Engineer: What kind of target surface does this binder cover?

Analyst: A mixed one: helix ends, strand edges and loops, with small greasy side chains, charges of both signs and a good deal of open backbone. The target is a microcompartments protein from Synergistales, and the binder is a 72-residue minibinder. Every structure and every change in binding here is a computer model's prediction; nothing was measured.

Engineer: These are the sequences, and the starting design is our first template.
Target sequence: MEKALATIESISVARGYQIADSMLKSASISLYYASTTCPGKFLIIVGGQVSAVKTALNRALDVGKEMVVDYMFLPNIHPQVISALTCSTEVKDIKDLGVVEAMSAPSVLEAADAAVKASRVNLIEVRVGRGMGSKSFFSVTGDISDVKNAVKAAEGVISSRGLLVEAVVISRPHKDLVGVLG
Starting binder: QVFERTLQRTRSLLEEFLQAAALSIFNYRRSGGKMSREELEEQLDKQYRYFLRRVRRSWSVAFRIAEREAAQ

A model of the two together, with the target as the first chain:
């Protein structure tokens, strides 16, 4: 079971490959993302036991040096974030909906973790890097008060970094909208 | 037009599933036996069911839209 998550953003694609290689060689970690994002950044997401992820992150920072423009370390990642990153969420019923969008994958991942810890919500989707440019988002579902609390917690995390694009709460979303979520 | 857009979405969902599955297999092979074959198969099954659920939802919406347009 994964205990920790780390993310690295490199402004250099070439250095990004070096970073990813060094991380994989340094510790027993799982790879959740290693690819380019717009505008020409390289994003790496890894998970594993706390000590392994910390070792890998330290190597990433040492190899990446000035090319690392953002990073995040979460030593107690909520399992729903891992399920969303691995495209294996099991949410069957969508009630009320929360969607939070930000300019960076590290901030969205940290905020998604905060959201699912803040109230009784289920994470539907986390989208990082894939056709979104540098923007990322996540969505949650639950009862309206829980969704509002989760979105507020996520906003707090992202706003402290100045990267929030938009956060919305949708009560009783239209059936057709629910059909195209995720 | 709605069917064409829905087919394009279905292709995108398939690509997402394949990428997620490939990473799960990569991590399994790298695990040195810490991840069992049964655990990998369970993860792949969850990923496949997630993919199927989204495809089914997308086509359900597509048919409802097509029915409304035909009634006009």
């Amino acid at each position: 079971m994964e205990k920790a998550l780390a993310t690295i953003e490199s402004i250099s694609v070439a250095r990004g490959y070096q970073i990813a290689d060094s991380m994989l060689k340094s510790a027993s970690i799982s790879l959740y993302y290693a690819s380019t994002t717009c505008p020409g950044k390289f994003l790496i997401i890894v998970g594993g036991q706390v000590s392994a992820v910390k070792t890998a992150l330290n190597r990433a920072l040492d190899v990446g040096k000035e090319m690392v423009v953002d990073y995040m370390f979460l030593p107690n990642i909520h399992p729903q974030v891992i399920s969303a990153l691995t495209c294996s969420t099991e949410v069957k019923d969508i009630k009320d909906l929360g969607v939070v969008e930000a300019m960076s994958a590290p901030s969205v991942l940290e905020a998604a973790d905060a959201a699912v810890k803040a109230s009784r919500v289920n994470l539907i989707e986390v989208r990082v890097g894939r056709g979104m440019g540098s923007k990322s988002f996540f969505s949650v579902t639950g009862d309206i008060s829980d969704v509002k609390n989760a979105v507020k917690a996520a906003e707090g995390v992202i706003s402290s970094r100045g990267l929030l694009v938009e956060a919305v709460v949708i009560s009783r979303p239209h059936k057709d909208l629910v059909g195209v979520l995720g | 037009q709605v069917f064409e857009r829905t087919l394009q979405r279905t292709r995108s969902l398939l690509e997402e599933f394949l990428q997620a599955a490939a990473l799960s297999i990569f991590n399994y092979r790298r695990s040195g036996g810490k991840m069992s074959r049964e655990e990998l198969e369970e993860q792949l099954d969850k990923q496949y069911r997630y993919f199927l659920r989204r495809v089914r939802r997308s086509w359900s919406v597509a048919f409802r839209i097509a029915e409304r347009e035909a009634a006009q």

Analyst: The binder lays two helices on the target. Helix 1 runs past target residues Val180, Cys87, Leu31 and Leu24; helix 2 runs past Thr86, Thr89, Gly182, Gly179 and Asp176.

Engineer: When compared with the template, has the Arg9Tyr + Phe26Tyr + Arg68Asp version improved binding?

Analyst: No, predicted binding has declined, so the template stays. On helix 1, Arg9 hydrogen-bonds to the backbone of the target's Val180, and Phe26 packs against its Leu24 and Leu31. On helix 2, Arg68 forms a salt bridge with target Asp176. The new side chains have no reliable modelled placement, but Asp68 would probably repel Asp176.

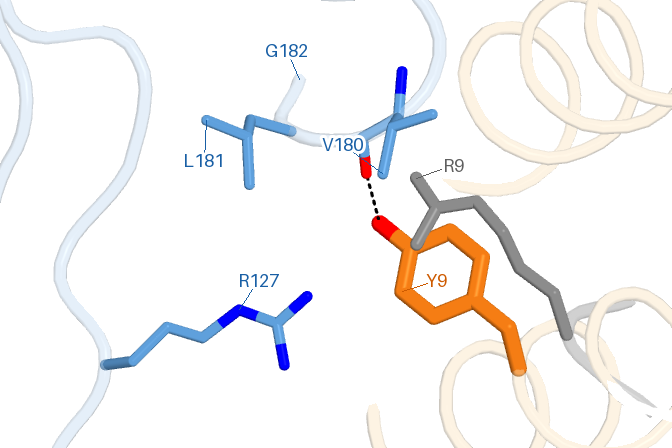
Arg9Tyr, with the old side chain in gray, the new one in orange and target residues Arg127, Val180, Leu181 and Gly182 in blue. Only one of the repeated predictions is pictured each time, with dashes for its possible hydrogen bonds; some don't hold up in repeat predictions, and the text doesn't count them.

Engineer: How's binding affected by Lys46Arg + Arg53Ser + Arg64Tyr, all on helix 2?

Analyst: Negatively, by prediction, and the template is kept. Arg53 hydrogen-bonds to the backbone of target Thr89, and Arg64 pairs with target Asp176; Lys46 only skims the surface. The replacements can't be placed with confidence. A likely reason is that uncharged Tyr64 cannot form the salt bridge to Asp176.

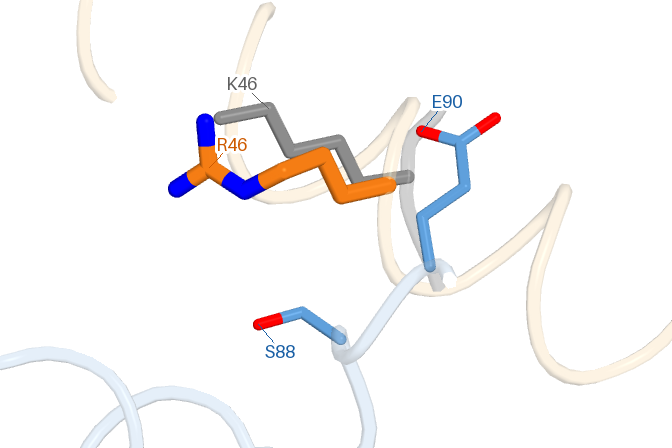
Lys46Arg beside target residues Ser88 and Glu90.

Engineer: Next, does Arg5Glu + Leu7Ala make the binder stick better?

Analyst: Yes, predicted binding improves, and this becomes the template. Both positions are near the start of helix 1, and neither touches the target steadily before or after. The contacts therefore don't explain the gain.

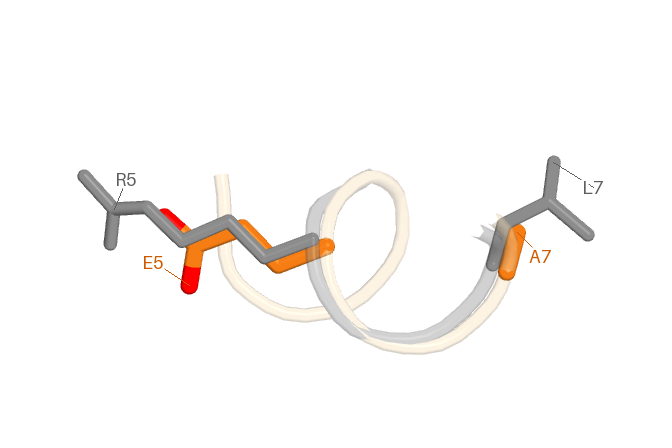
Arg5Glu and Leu7Ala on the binder, with no target residue close enough to be drawn.

Engineer: Is Tyr50His + Arg54Gln worth synthesizing if I want tighter binding?

Analyst: No, it is predicted to bind far worse, so the template is unchanged. On helix 2, Tyr50 packs on target Cys87 and Thr89, while Arg54 packs on Gly182 and hydrogen-bonds to its backbone. Neither new side chain settles in the model. His50 is smaller than Tyr and may cover less of the surface.

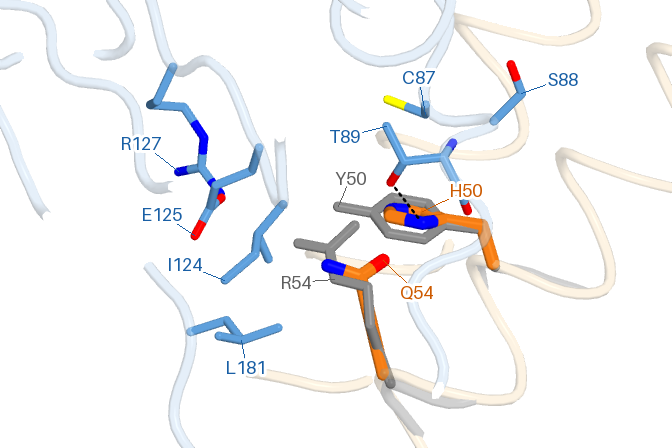
Tyr50His and Arg54Gln near target residues Cys87, Ser88, Thr89, Ile124, Glu125, Arg127 and Leu181.

Engineer: What about Arg9Phe + Glu16Leu on helix 1: better than the template?

Analyst: No, predicted binding drops sharply, and the template stays. Arg9 packs on target Val180 and hydrogen-bonds to its backbone; Glu16 packs on Cys87. The model is unsure where Phe9 and Leu16 go. Phe has no polar group to replace Arg9's hydrogen bond, which may contribute.

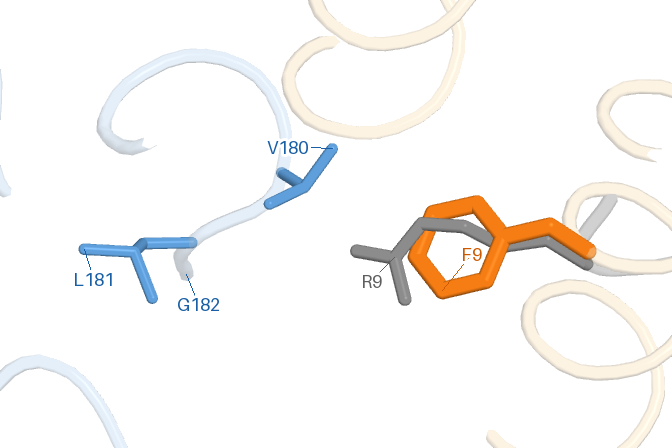
Arg9Phe near target residues Val180, Leu181 and Gly182.

Engineer: How does Phe26Leu + Arg30Ala affect binding?

Analyst: Negatively, and by a large predicted margin; the template holds. Both residues are on helix 1. Phe26 packs on target Leu24 and Leu31, and Arg30 packs on Leu24 while hydrogen-bonding to the backbone of Leu24 and Ala27. The new poses are uncertain, but Ala30 is probably too short and nonpolar to replace those contacts.

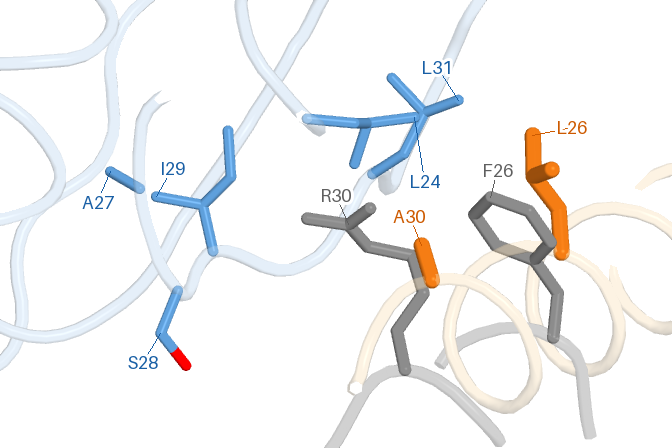
Phe26Leu and Arg30Ala near target residues Leu24, Ala27, Ser28, Ile29 and Leu31.

Engineer: Does Lys34Arg + Gln43His help?

Analyst: No, predicted binding stays roughly where it was, so the mutations aren't carried forward. In the loop between the helices, residue 34 grazes target Ser28 either way. On helix 2, Gln43 hydrogen-bonds to Thr86 and Ser88, whereas His43 only packs on Thr86. Arg64 gains a hydrogen bond to the backbone of Lys175, which may offset that loss.

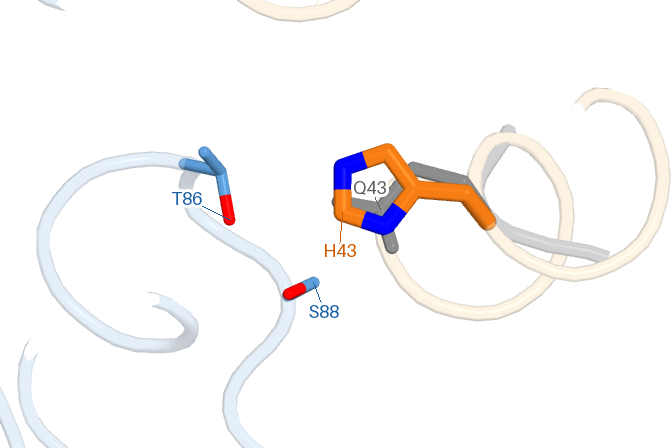
Gln43His beside target residues Thr86 and Ser88.

Engineer: Would you synthesize Arg9Lys + Gln47Tyr + Val61Ile?

Analyst: Probably not; the model expects far weaker binding, and the template remains. Arg9 holds the Val180 backbone. On helix 2, Gln47 hydrogen-bonds to the backbone of target Thr86, and Val61 packs on Asp176 and Gly179. None of the new side chains is placed reliably. Tyr47 is much bulkier than Gln and may fit poorly.

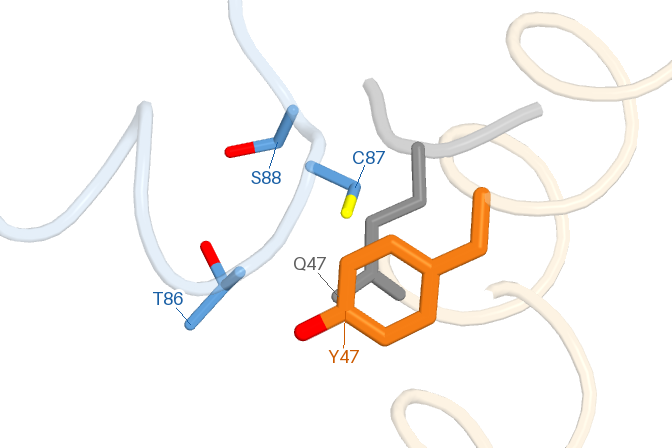
Gln47Tyr near target residues Thr86, Cys87 and Ser88.

Engineer: And Lys46Asn + Arg49Gln + Arg53His, compared with the template?

Analyst: Binding is predicted to be far worse, so nothing changes. All three are on helix 2. Lys46 forms a salt bridge with target Glu90, Arg49 passes near that same residue, and Arg53 hydrogen-bonds to the Thr89 backbone. The variant's own side-chain positions are unclear, but uncharged Asn46 cannot keep the salt bridge, a plausible part of the loss.

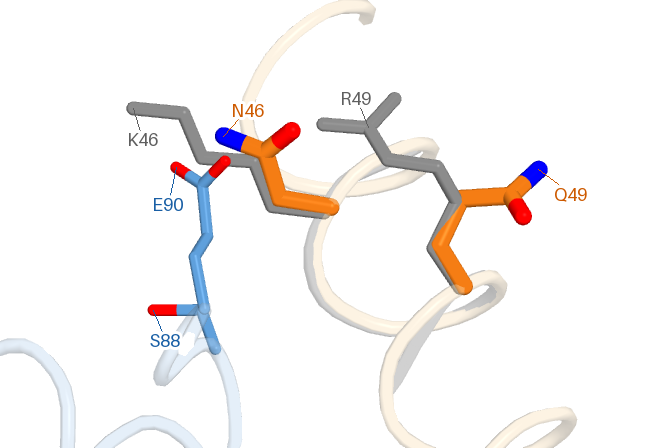
Lys46Asn and Arg49Gln near target residues Ser88 and Glu90, with the variant laid onto the earlier design's pose.

Engineer: How's binding affected by Ser12Asp + Glu16Asp on helix 1?

Analyst: Positively, by prediction, and this is the new template. Ser12 merely grazed target Arg130 and Glu16 packed on Cys87; now both Asp residues form salt bridges with Arg130. The opposite charges probably help, even though Lys46 loses its salt bridge with Glu90.

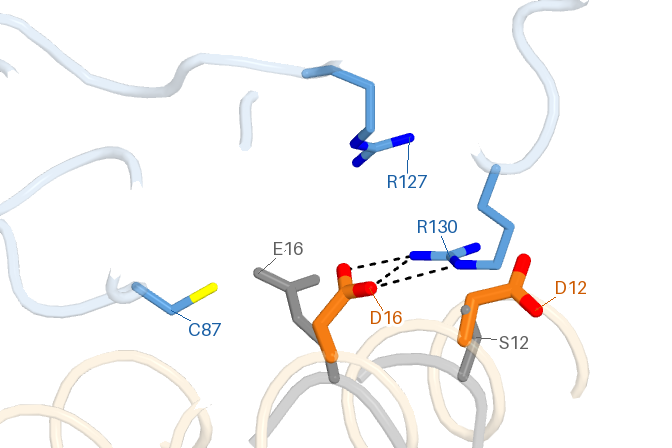
Ser12Asp and Glu16Asp near target residues Cys87, Arg127 and Arg130.

Engineer: Does Arg54Lys + Arg57His, on helix 2, make it stick better?

Analyst: No, it makes predicted binding far worse, so the template stays. Arg54 hydrogen-bonds to the backbone of target Ile124 and packs on Gly182; Lys54 forms a salt bridge with Glu125 instead. Residue 57 packs on Gly179 in both cases. Elsewhere, Arg9 loses its hydrogen bond to Val180 and Val61 its packing on Gly179, losses the new salt bridge seemingly doesn't repay.

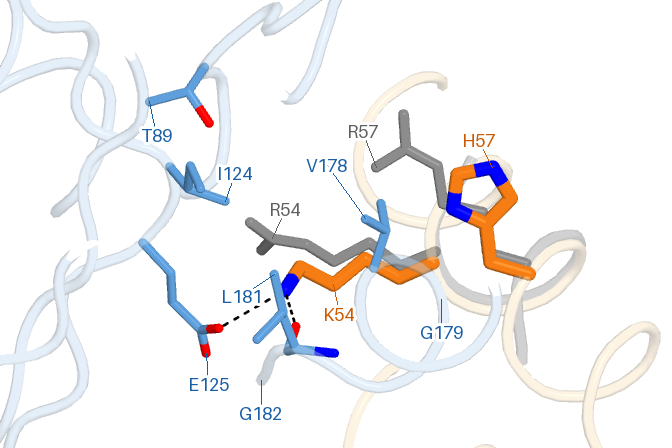
Arg54Lys and Arg57His near target residues Thr89, Ile124, Glu125, Val178, Gly179, Leu181 and Gly182.

Engineer: Is Leu13Arg + Arg54Ala worth making?

Analyst: Likely yes: predicted binding improves, and it becomes the template. On helix 1, Leu13 had no steady contact, while Arg13 hydrogen-bonds to the backbones of target Gly179 and Leu181. On helix 2, Ala54 gives up Arg54's contacts and just brushes Leu181 and Gly182. Arg13's longer, polar side chain may compensate, though the two effects can't be separated.

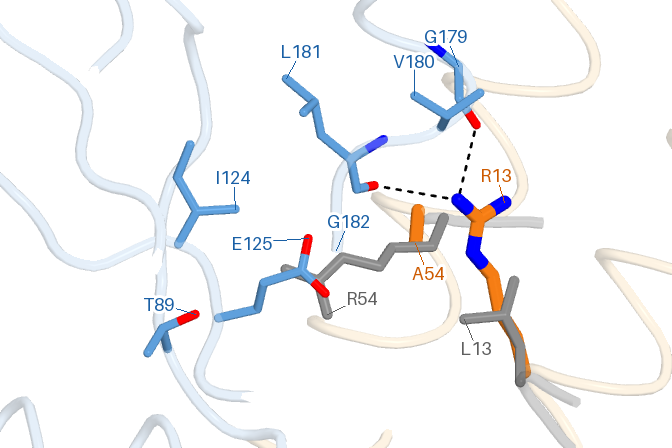
Leu13Arg and Arg54Ala near target residues Thr89, Ile124, Glu125, Gly179, Val180, Leu181 and Gly182.

Engineer: Then Arg13Leu + Ala20Ser + Gln47Glu: has binding improved?

Analyst: No, it has declined greatly in the prediction, and the template keeps Arg13. Leu13 loses both backbone hydrogen bonds. Ser20, on helix 1, gains one to the backbone of target Thr86, but Glu47 loses Gln47's bond to that same backbone. Loss of Arg13's polar reach is a plausible cause, but not an isolated one.

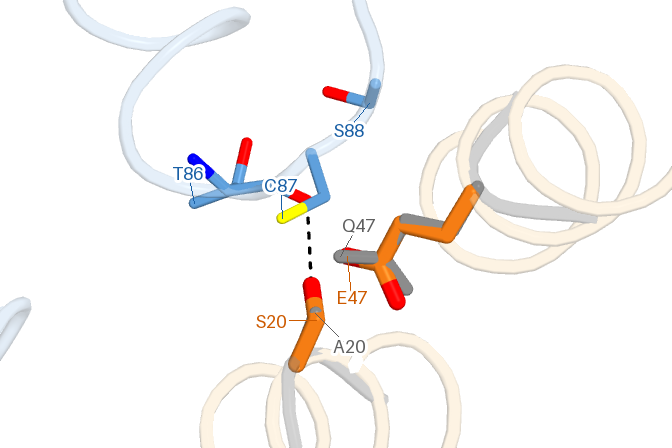
Ala20Ser and Gln47Glu near target residues Thr86, Cys87 and Ser88.

Engineer: How does Asp16Arg + Ser24Thr + Ala54Ile affect binding?

Analyst: Positively, in the model, so it becomes the template. Asp16 had a salt bridge with target Arg127; Arg16 packs on that residue despite the like charge. Residue 24, also on helix 1, touches nothing steadily either way. Ile54 packs on Gly182, where Ala54 only brushed it, and its larger greasy side chain may help.

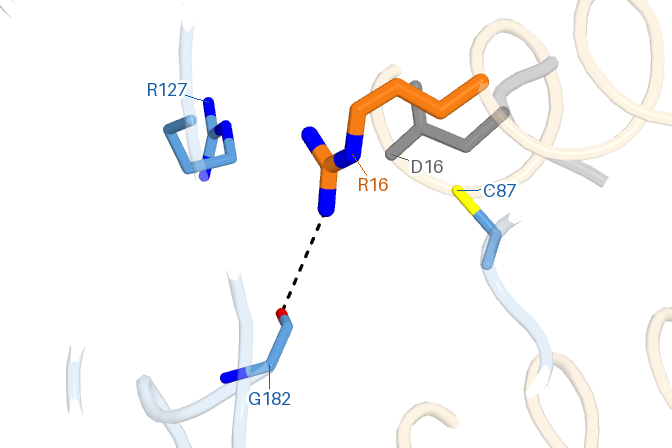
Asp16Arg near target residues Cys87, Arg127 and Gly182.

Engineer: Does Ala20Leu + Arg57Thr improve on that?

Analyst: No, predicted binding becomes far worse, and the template stands. Leu20 packs on target Thr86 and Cys87, just as Ala20 does. Arg57 packs on Ile94 and Val178, while Thr57 sits on Gly179 and hydrogen-bonds to its backbone. Thr is probably too short to reach Ile94. Arg13 also loses its hydrogen bonds to Gly179 and Leu181.

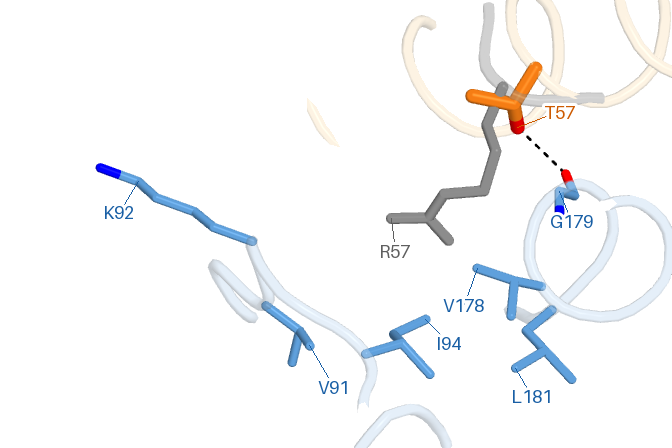
Arg57Thr near target residues Val91, Lys92, Ile94, Val178, Gly179 and Leu181.

Engineer: Would Arg57Met + Ile65Val, both on helix 2, be worth synthesizing?

Analyst: No, it probably binds far worse, so the template is retained. Met57 packs on target Gly179 rather than Ile94 and Val178. Val65 loses Ile65's packing on Asp176, perhaps because it is smaller. Arg13 again loses its bonds to Gly179 and Leu181, although Asp12 gains a salt bridge with Arg127.

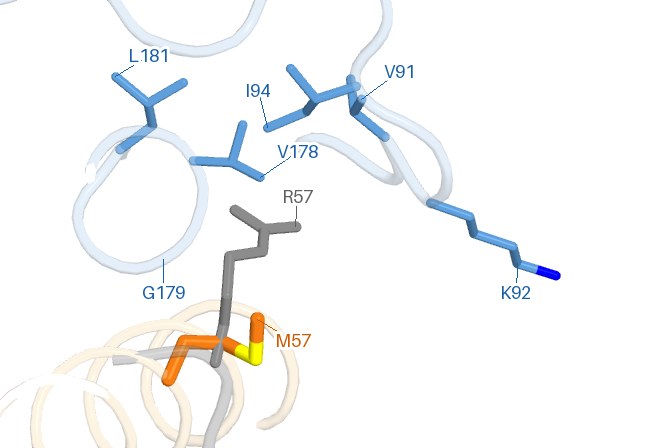
Arg57Met near target residues Val91, Lys92, Ile94, Val178, Gly179 and Leu181.

Engineer: How about Gln43Tyr + Val61Asn against the template?

Analyst: Predicted binding is far worse, so neither is kept. Tyr43 still hydrogen-bonds to target Thr86 but loses Ser88. Asn61 hydrogen-bonds to the Asp176 backbone and packs on Gly179, but no longer packs on Asp176. Arg13 loses the same two bonds as before. Polar Asn may suit this packed spot less well than Val.

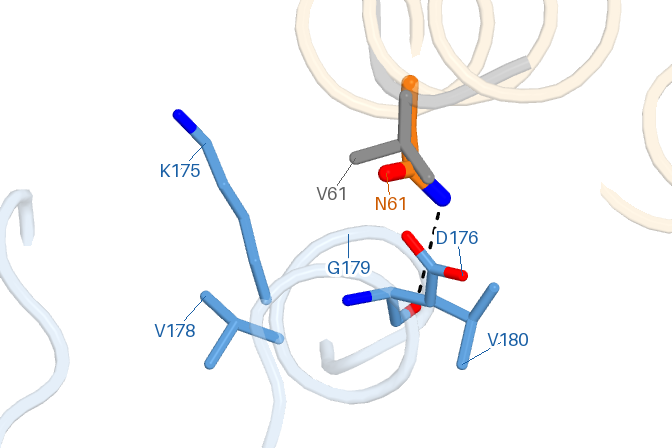
Val61Asn near target residues Lys175, Asp176, Val178, Gly179 and Val180.

Engineer: And Glu15Lys + Tyr50Leu + Arg68His: does binding change?

Analyst: Yes, for the worse, by prediction; the template stays. On helix 1, Glu15 barely reached target Arg130 and Lys15 doesn't. Leu50 keeps Cys87 and Ser88 but loses Thr89 and Gly182, while His68 loses the salt bridge with Asp176. Arg57 gains hydrogen bonds to the backbones of Val178 and Leu181, evidently not enough. Leu is smaller than Tyr, which may explain the lost coverage.

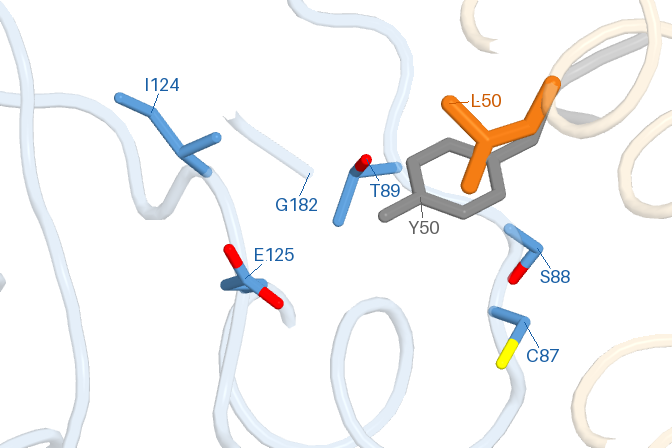
Tyr50Leu near target residues Cys87, Ser88, Thr89, Ile124, Glu125 and Gly182.

Engineer: Which design comes out on top overall?

Analyst: The current template, predicted to bind far better than the starting design. It carries Arg5Glu, Leu7Ala, Ser12Asp, Leu13Arg, Glu16Arg, Ser24Thr and Arg54Ile.
Best design: QVFEETAQRTRDRLERFLQAAALTIFNYRRSGGKMSREELEEQLDKQYRYFLRIVRRSWSVAFRIAEREAAQ

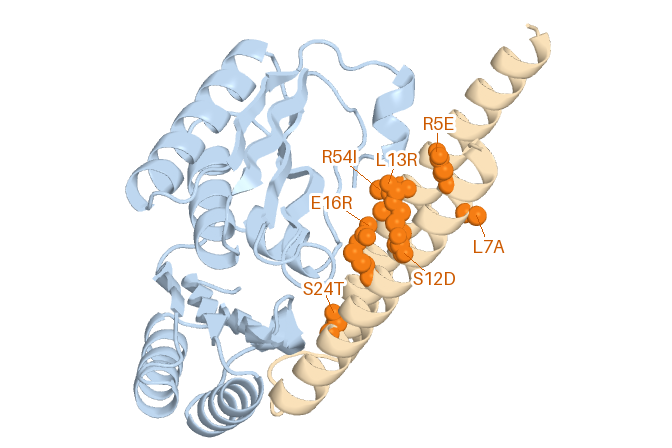
The whole complex, with the target in pale blue, the binder in pale orange and the side chains that differ from the start as orange spheres.

Engineer: So what does this target want from a binder?

Analyst: On helix 1, the predictions favor Phe26 against the target's Leu24 and Leu31, with Arg30 holding nearby backbone. They also favor Arg13, which reaches the backbones of Gly179, Leu181 and Gly182. Arg9 is best left alone: Tyr, Phe and Lys all came with losses, though always alongside other mutations. Position 16 is more open. Asp and then Arg each arrived with a gain, so charge alone doesn't decide it.

On helix 2, they favor a broad aromatic at 50, since His and Leu both accompanied losses, and Gln47 for the Thr86 backbone. Arg53 serves the Thr89 and Val91 backbones, and Arg57 packs on Ile94 and Val178. Val61 and Ile65 offer compact greasy packing by Asp176, with Arg64 and Arg68 supplying positive charge to it. Position 54 seems to suit a greasy side chain: Ala and Ile came with gains, Gln and Lys with losses. Gln43 looks more tolerant, as His there came with no real change.

What to avoid, then, is trimming the long arginines that reach backbone, placing negative charge beside Asp176, or assuming that one new hydrogen bond or salt bridge repays several lost contacts. Most of these mutations were modelled in groups, so each lesson about a single position is a lead, not a proof.